# Side-chain changes in a minibinder against a DUF2004 protein

The target is a DUF2004 domain-containing protein from the Chryseobacterium group, and the sequence here may be one domain of it.

Target sequence: MENKYNKILDIEFKEVDIGLEKTEFIQEYSKLSFNGFFFVKSIESENTELKSYLNSIHKPLEDFDINISFQSASIDAKDFIFNLIKNKSLKKLSLSFYDEDDYLTIDSKYDSFENFRKLYISELNKIKLQKRLYQIANEGSIYDKWNISDRLTSKMIDDFIGNLFDNNNYRIFELSDWNGFDMGWYVSFLFINLEKSQITFFAKDDYD

The site consists mostly of loops, where aromatic side chains mix with acidic ones, along with polar residues from helical segments. The binder is a 65-residue minibinder with two helices.

Starting binder: SRTREISKKVIKDLYDEHEKFMDENAGNLSEEESAILSGAFHEFLRELKDVFMELIRKEIKEERQ

Here is the predicted structure of the unmutated complex.
């Protein structure tokens, strides 16, 4: 089966520390008690073709409506994500997306692109990400409330986003909410810093 | 809990109906229209899930007291 992103399966990724765990947002969010998991993890590669793959992900020719909070990711973007999450080196980094051993609980029926492309995946800009992270923070965990003021919450989130991206050269995808059959507070983001060819996974699940 | 089970069924039923609608109308929707409808529906589902999870959180706190 031939596709545009098949070589991504063989790219060797390594974890990189870009300072996200030291941001106030991650420090405070990590204090919540999750019956599940929460992590943020950044990866990069010495593979010289990675930058070309990242920059080739189809971008919409125009914003459909700047006032709409969410936009469905293109099929091309889903093809990229599908191949990325199946990359073998990610398992060594504790980034498993399969239902057997994974943190992210993606159902095994999505192991084929025919089914995976049916998943709703949104693409966001920084403004929509800020709003989404604000909502996520205020949801707290099932046992703990977020009790930080609105102003400080917004500031922490802005600082966190500033640590993710150097400028406006980025892609942001949200992978959450397709598993609504198991009621939990599942959140999953994929952040791409196109300037540095760095990929960050932000994921959380919380069940009672 | 009963609230959790009912919430799961409501969310699942809504999701299934939306997917059926999108499938039945795929030939009549542009890419832009499909993206807008899917985005709006999933935002609605997220808001509904937030309400259900808040109710479940209240049940958990009452049971622990």
């Amino acid at each position: 089966m031939e596709n545009k992103y098949n070589k991504i399966l063989d790219i060797e990724f390594k974890e990189v520390d870009i300072g996200l765990e030291k941001t106030e947002f991650i420090q405070e969010y990590s204090k919540l008690s999750f019956n599940g998991f929460f992590f943020v993890k950044s990866i990069e590669s010495e593979n010289t073709e990675l930058k070309s793959y990242l920059n080739s992900i189809h971008k919409p020719l125009e914003d459909f409506d700047i006032n709409i909070s969410f936009q469905s990711a293109s099929i091309d973007a889903k093809d990229f994500i599908f191949n990325l999450i199946k990359n073998k080196s990610l398992k060594k980094l504790s980034l498993s997306f399969y239902d057997e051993d994974d943190y992210l609980t993606i159902d095994s029926k999505y192991d084929s692109f025919e089914n995976f492309r049916k998943l709703y995946i949104s693409e966001l800009n920084k403004i929509k990400l800020q709003k989404r992270l604000y909502q996520i923070a205020n949801e707290g965990s099932i046992y703990d409330k977020w009790n930080i003021s609105d102003r400080l919450t917004s500031k922490m989130i802005d600082d966190f986003i500033g640590n993710l991206f150097d400028n406006n050269n980025y892609r942001i995808f949200e992978l959450s909410d397709w598993n609504g059959f198991d009621m939990g507070w599942y959140v999953s983001f994929l952040f791409i810093n196109l300037e540095k060819s760095q990929i960050t996974f932000f994921a959380k699940d919380d069940y009672d | 809990s009963r609230t959790r089970e009912i919430s799961k069924k409501v969310i699942k039923d809504l999701y299934d109906e939306h997917e059926k609608f999108m499938d039945e109308n795929a030939g009549n929707l542009s890419e832009e229209e499909s993206a807008i409808l899917s985005g709006a529906f999933h935002e609605f589902l997220r808001e509904l899930k937030d309400v259900f999870m808040e109710l479940i959180r209240k049940e958990i706190k009452e049971e622990r007291q």

Each mutant is made from the incumbent, the best design so far, and compared with it. All structures and binding effects here are computed, not measured.

Problem 1. Binder Glu32 sits in helix 2. What does E32H do? Solution. Predicted binding is unchanged. The glutamate rests against target Phe64. Histidine could in principle stack on that ring, but the mutant cannot be placed reliably, so no new contact can be claimed. The starting design remains the incumbent.

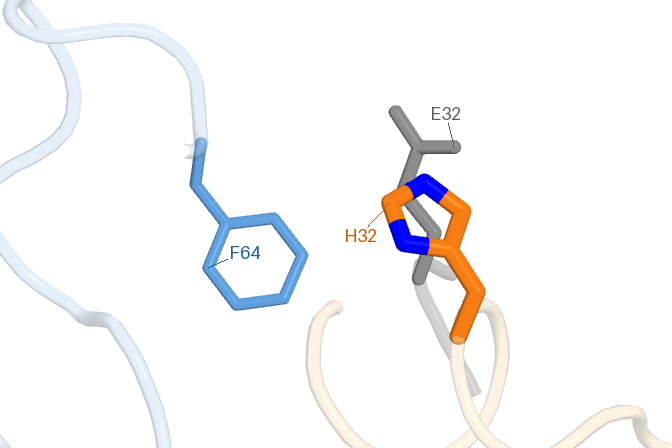
E32H beside target Phe64, with the old side chain in gray, the new one in orange and the target in blue. Each close-up shows one of several predicted models, with close polar atoms joined by dashes; only those that persist from model to model count as bonds in the text.

Problem 2. How does a hydrophobic change at the same position, E32L, fare? Solution. It ranks about the same and is not kept. Leucine seems a natural partner for target Phe64, yet the modelled arrangement is again uncertain. With glutamate, histidine and leucine faring alike, position 32 probably contributes little.

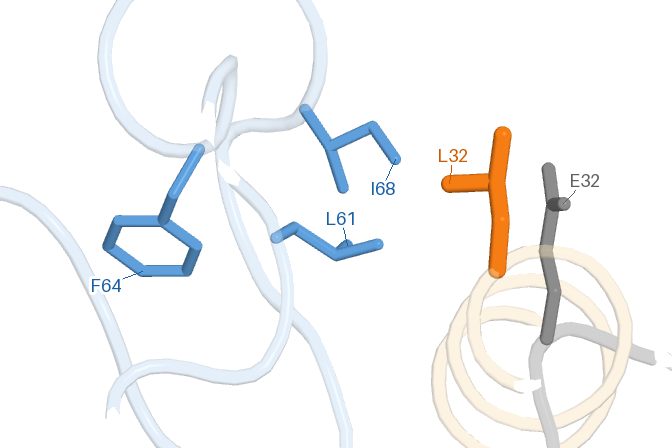
E32L with target Leu61, Phe64 and Ile68.

Problem 3. F52M replaces a ring in helix 2 with a flexible chain. What follows? Solution. Predicted binding holds steady, and the incumbent stays. Both side chains lie against target Met183, although binder Ile60 loses touch with target Ile142 in the mutant. The contact at position 52 apparently does not require an aromatic ring.

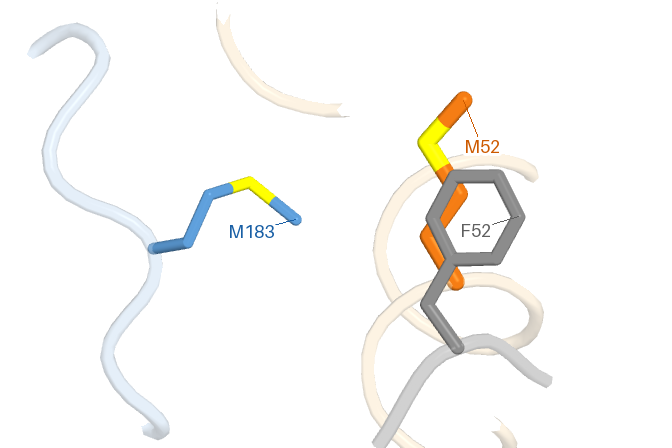
F52M next to target Met183.

Problem 4. R46N puts a short, neutral amide midway along helix 2. How does it rank? Solution. It ranks better and becomes the incumbent. Binder Arg46 forms a salt bridge with target Glu174 but also presses its positive charge close to target Arg132. Asparagine gives up the bridge and hydrogen-bonds to Arg132, so trading repulsion for a polar bond is the likely benefit. Helix 1 contacts shift too: binder Arg4 gains target Trp185 and Tyr207, and binder Ile11 gains Trp185, while binder Ser7 and Lys8 leave target Met183 and binder Lys12 leaves target Phe181.

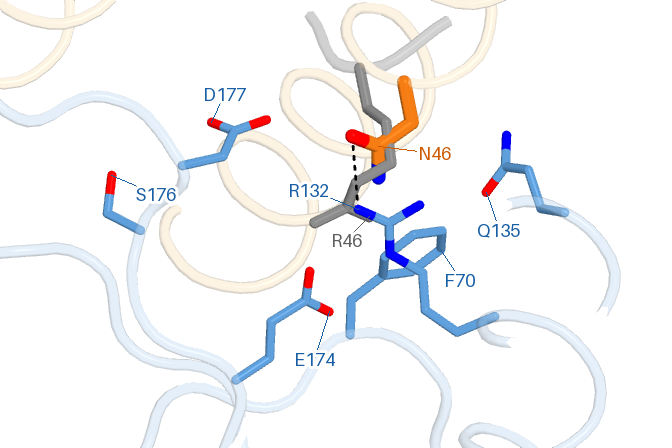
R46N among target Arg132, Gln135, Glu174 and Asp177.

Problem 5. What is the effect of K49L, one turn further along helix 2? Solution. Predicted binding is sharply reduced, so lysine stays. In the incumbent, binder Lys49 pairs with target Asp177, lies against target Trp185 and makes a backbone hydrogen bond to it. The mutant has no dependable pose, but a branched, uncharged leucine plausibly lacks the reach and polarity to suit these neighbours.

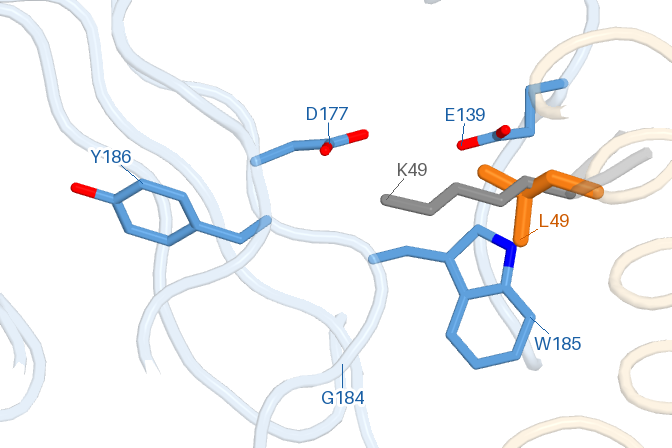
K49L overlaid on the earlier design's pose, with target Asp177, Gly184 and Trp185.

Problem 6. S7D adds a negative charge to helix 1. What happens? Solution. The mutant is a far poorer predicted binder and is dropped. Binder Ser7 only grazes target Trp185, and the aspartate version cannot be positioned with confidence. One possible cost is stripping water from a carboxylate beside a large hydrophobic ring. Even a light contact can mark a sensitive position.

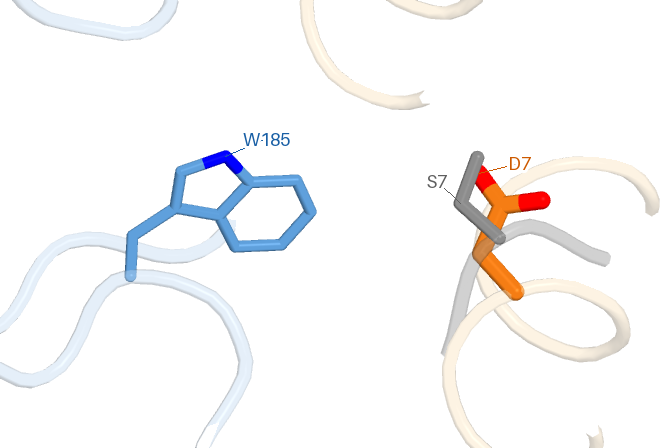
S7D beside target Trp185.

Problem 7. Does R64K, at the end of helix 2, alter the prediction? Solution. Predicted binding is essentially unchanged, and the change is not adopted. Binder Arg64 touches target Tyr143, whereas lysine finds no lasting partner. Meanwhile binder Arg4 exchanges its contacts with target Trp185 and Tyr207 for a salt bridge to target Asp208. The contact at position 64 looks dispensable.

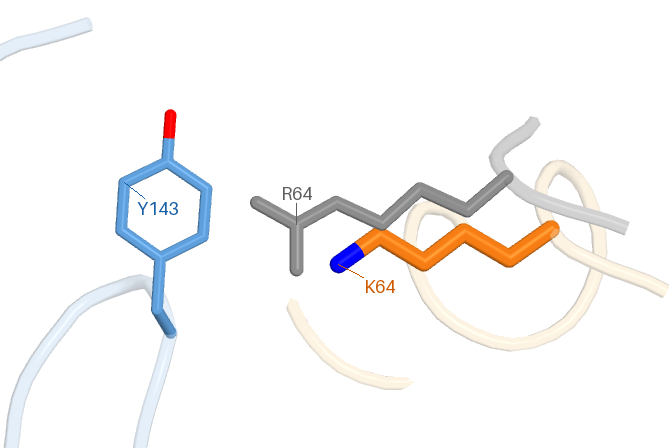
R64K near target Tyr143.

Problem 8. How does K49H, which offers a polar ring, compare with the incumbent? Solution. It ranks far worse and is discarded. No trustworthy pose shows what becomes of the lysine's contacts with target Asp177 and Trp185. Histidine, like leucine, is shorter than lysine, bulkier near the backbone and largely uncharged, so either shape or charge could explain both results.

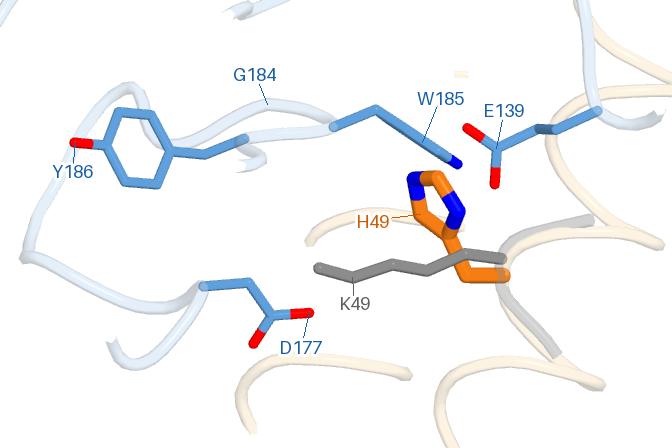
K49H overlaid on the earlier design's pose, with target Glu139, Asp177 and Trp185.

Problem 9. I36F places an aromatic ring early in helix 2. What is the result? Solution. The change is predicted to boost binding, making R46N+I36F the incumbent. Binder Ile36 hardly reaches target Phe70, while phenylalanine settles against it, probably burying more hydrophobic surface. Binder Arg4 again swaps target Trp185 and Tyr207 for a salt bridge to target Asp208. Binder Lys49 also loses its bridge to target Asp177, suggesting that the lysine's value goes beyond that charge pair.

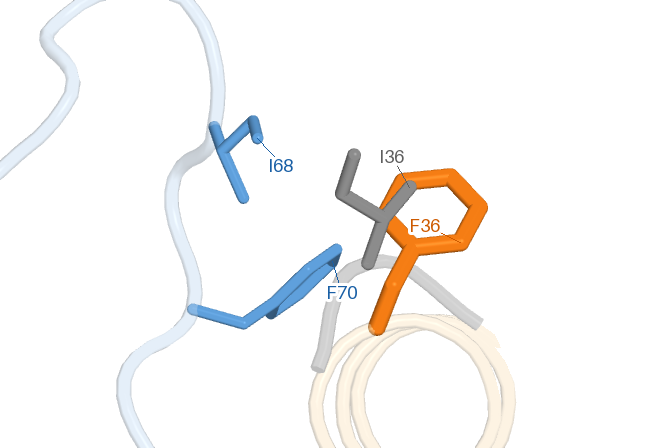
I36F with target Ile68 and Phe70.

Problem 10. M53L exchanges one hydrophobic residue for another in helix 2. What does it do? Solution. Predicted binding is much weaker, and methionine is retained. Binder Met53 nestles among target Glu139, Ser141, Ile142 and Trp185. The mutant's placement is uncertain, but a slender, flexible chain may fit this space in a way that branched leucine cannot.

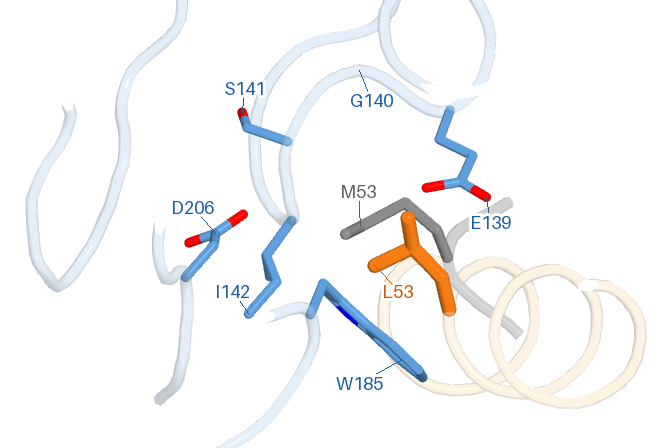
M53L amid target Glu139, Ser141, Ile142 and Trp185.

Problem 11. What comes of adding a side chain to helix 2 with G39I? Solution. It is predicted to diminish binding greatly, so glycine stays. Binder Gly39 just brushes target Phe70 and Tyr120. Isoleucine might seem suited to those rings, but no reliable pose emerges. The helix likely passes too close to the target to admit such bulk.

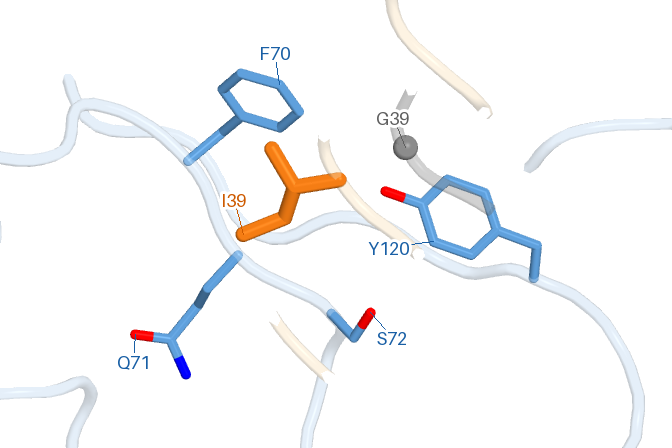
G39I with target Phe70, Gln71, Ser72 and Tyr120.

Problem 12. R57K swaps one positive residue for another late in helix 2. How does it fare? Solution. The mutant ranks far worse and is set aside. Binder Arg57 hydrogen-bonds to the backbone of target Glu139 and Ser141 and lies along the target loop from Ile142 to Lys145. The lysine version cannot be modelled confidently, though its small amino tip presumably covers this loop less well than arginine's broad, flat guanidinium group.

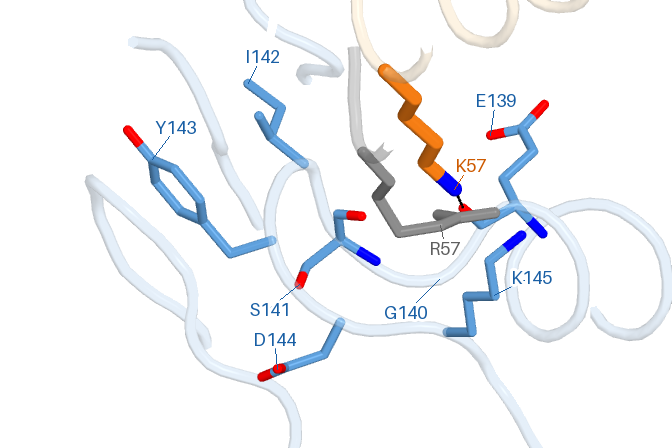
R57K beside target residues Glu139 through Lys145.

Problem 13. R4Y trades a charge for an aromatic ring near the start of helix 1. What is the outcome? Solution. Predicted binding is improved, and R46N+I36F+R4Y becomes the incumbent. Binder Arg4 touches target Asp208 and forms a salt bridge with it. Tyrosine forfeits the bridge, stays against Asp208 and also reaches target Ile142, Trp185 and Tyr207. Binder Ser1 gains hydrogen bonds to Asp208 as well. The ring probably fills a hydrophobic patch while the serine supplies a new polar partner for the acid.

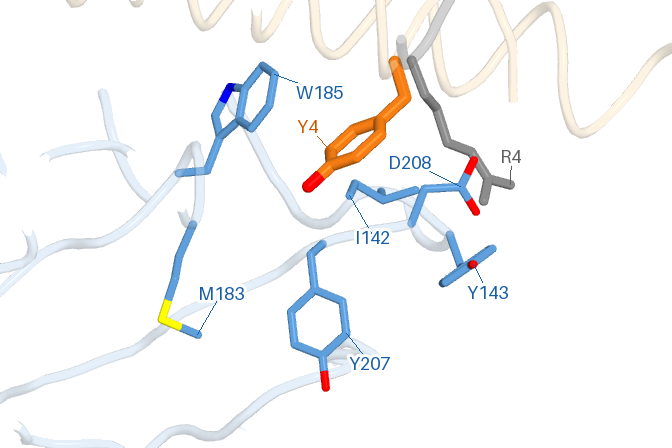
R4Y among target Ile142, Trp185, Tyr207 and Asp208.

Problem 14. How does N46M, a longer and nonpolar option in helix 2, compare? Solution. It is a much poorer predicted binder, so asparagine remains. Methionine still touches target Arg132 but loses the hydrogen bond, and binder Ala40 parts from target Phe70. Since methionine is neutral too, asparagine's advantage seems to involve its hydrogen bond as well as any relief of repulsion.

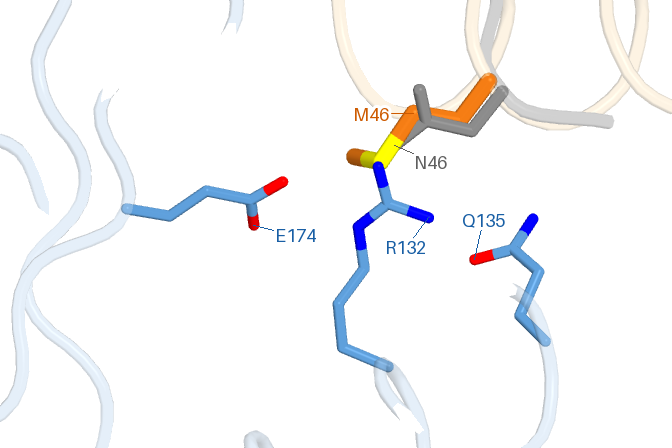
N46M with target Arg132, Gln135 and Glu174.

Problem 15. A35I enlarges a side chain early in helix 2. What follows? Solution. Predicted binding stays about level, and the incumbent stands. Binder Ala35 skims target Phe70 and Ser72, and isoleucine makes fuller contact with both. The contacts do not explain why this brings no gain.

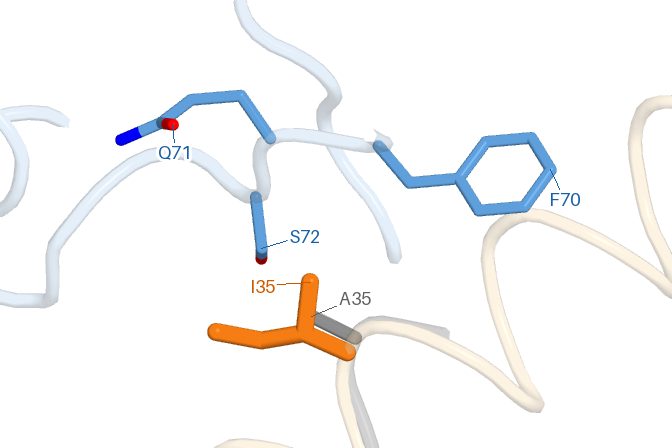
A35I beside target Phe70, Gln71 and Ser72.

Problem 16. What does R57K do now that the binder carries Tyr4? Solution. Predicted binding is again far weaker, and arginine is kept. This time lysine can be placed, and it preserves the hydrogen bonds to the backbone of target Glu139 and Ser141 and the contact with target Ile142, but loses target Lys145. Binder Met53 also loses target Ser141. Nearby, binder Asp50 leaves target Glu139 and replaces binder Glu47 in bonding to target Gln135, while binder Glu43 gains a hydrogen bond to target Ser69. Charge and backbone bonds thus appear insufficient without arginine's broader fit.

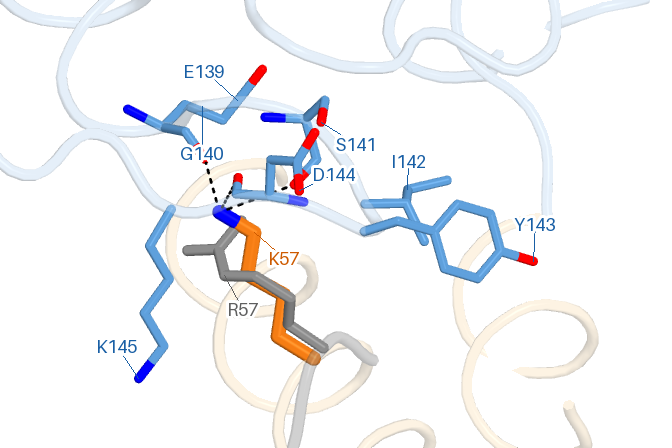
R57K with target Glu139, Ser141, Ile142 and Lys145.

The best design overall is R4Y+I36F+R46N, a far better predicted binder than the start, with a confidently modelled interface.

Final binder: SRTYEISKKVIKDLYDEHEKFMDENAGNLSEEESAFLSGAFHEFLNELKDVFMELIRKEIKEERQ

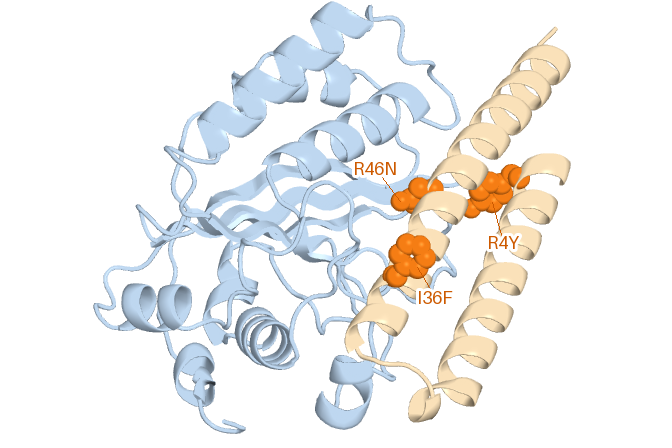
The final complex, with the target in pale blue, the binder in pale orange and the side chains changed by R4Y+I36F+R46N as orange spheres.

The predictions favor a binder that meets this target's aromatic patches with rings of its own: tyrosine at position 4 against target Ile142, Trp185 and Tyr207, and phenylalanine at 36 against target Phe70. At 46 they favor a neutral hydrogen-bond acceptor, asparagine, facing target Arg132. Long side chains on helix 2 appear to carry much of the rest, with binder Lys49 on target Phe181 and Trp185, binder Met53 between target Trp185 and the Ser141 loop, and binder Arg57 gripping that loop.

By the same predictions, it is best to avoid an acid at binder position 7, bulk at 39, a positive or nonpolar residue at 46, and shorter substitutes at 49, 53 and 57, however conservative they look. The changes tried at 32, 35, 52 and 64 make little difference to predicted binding.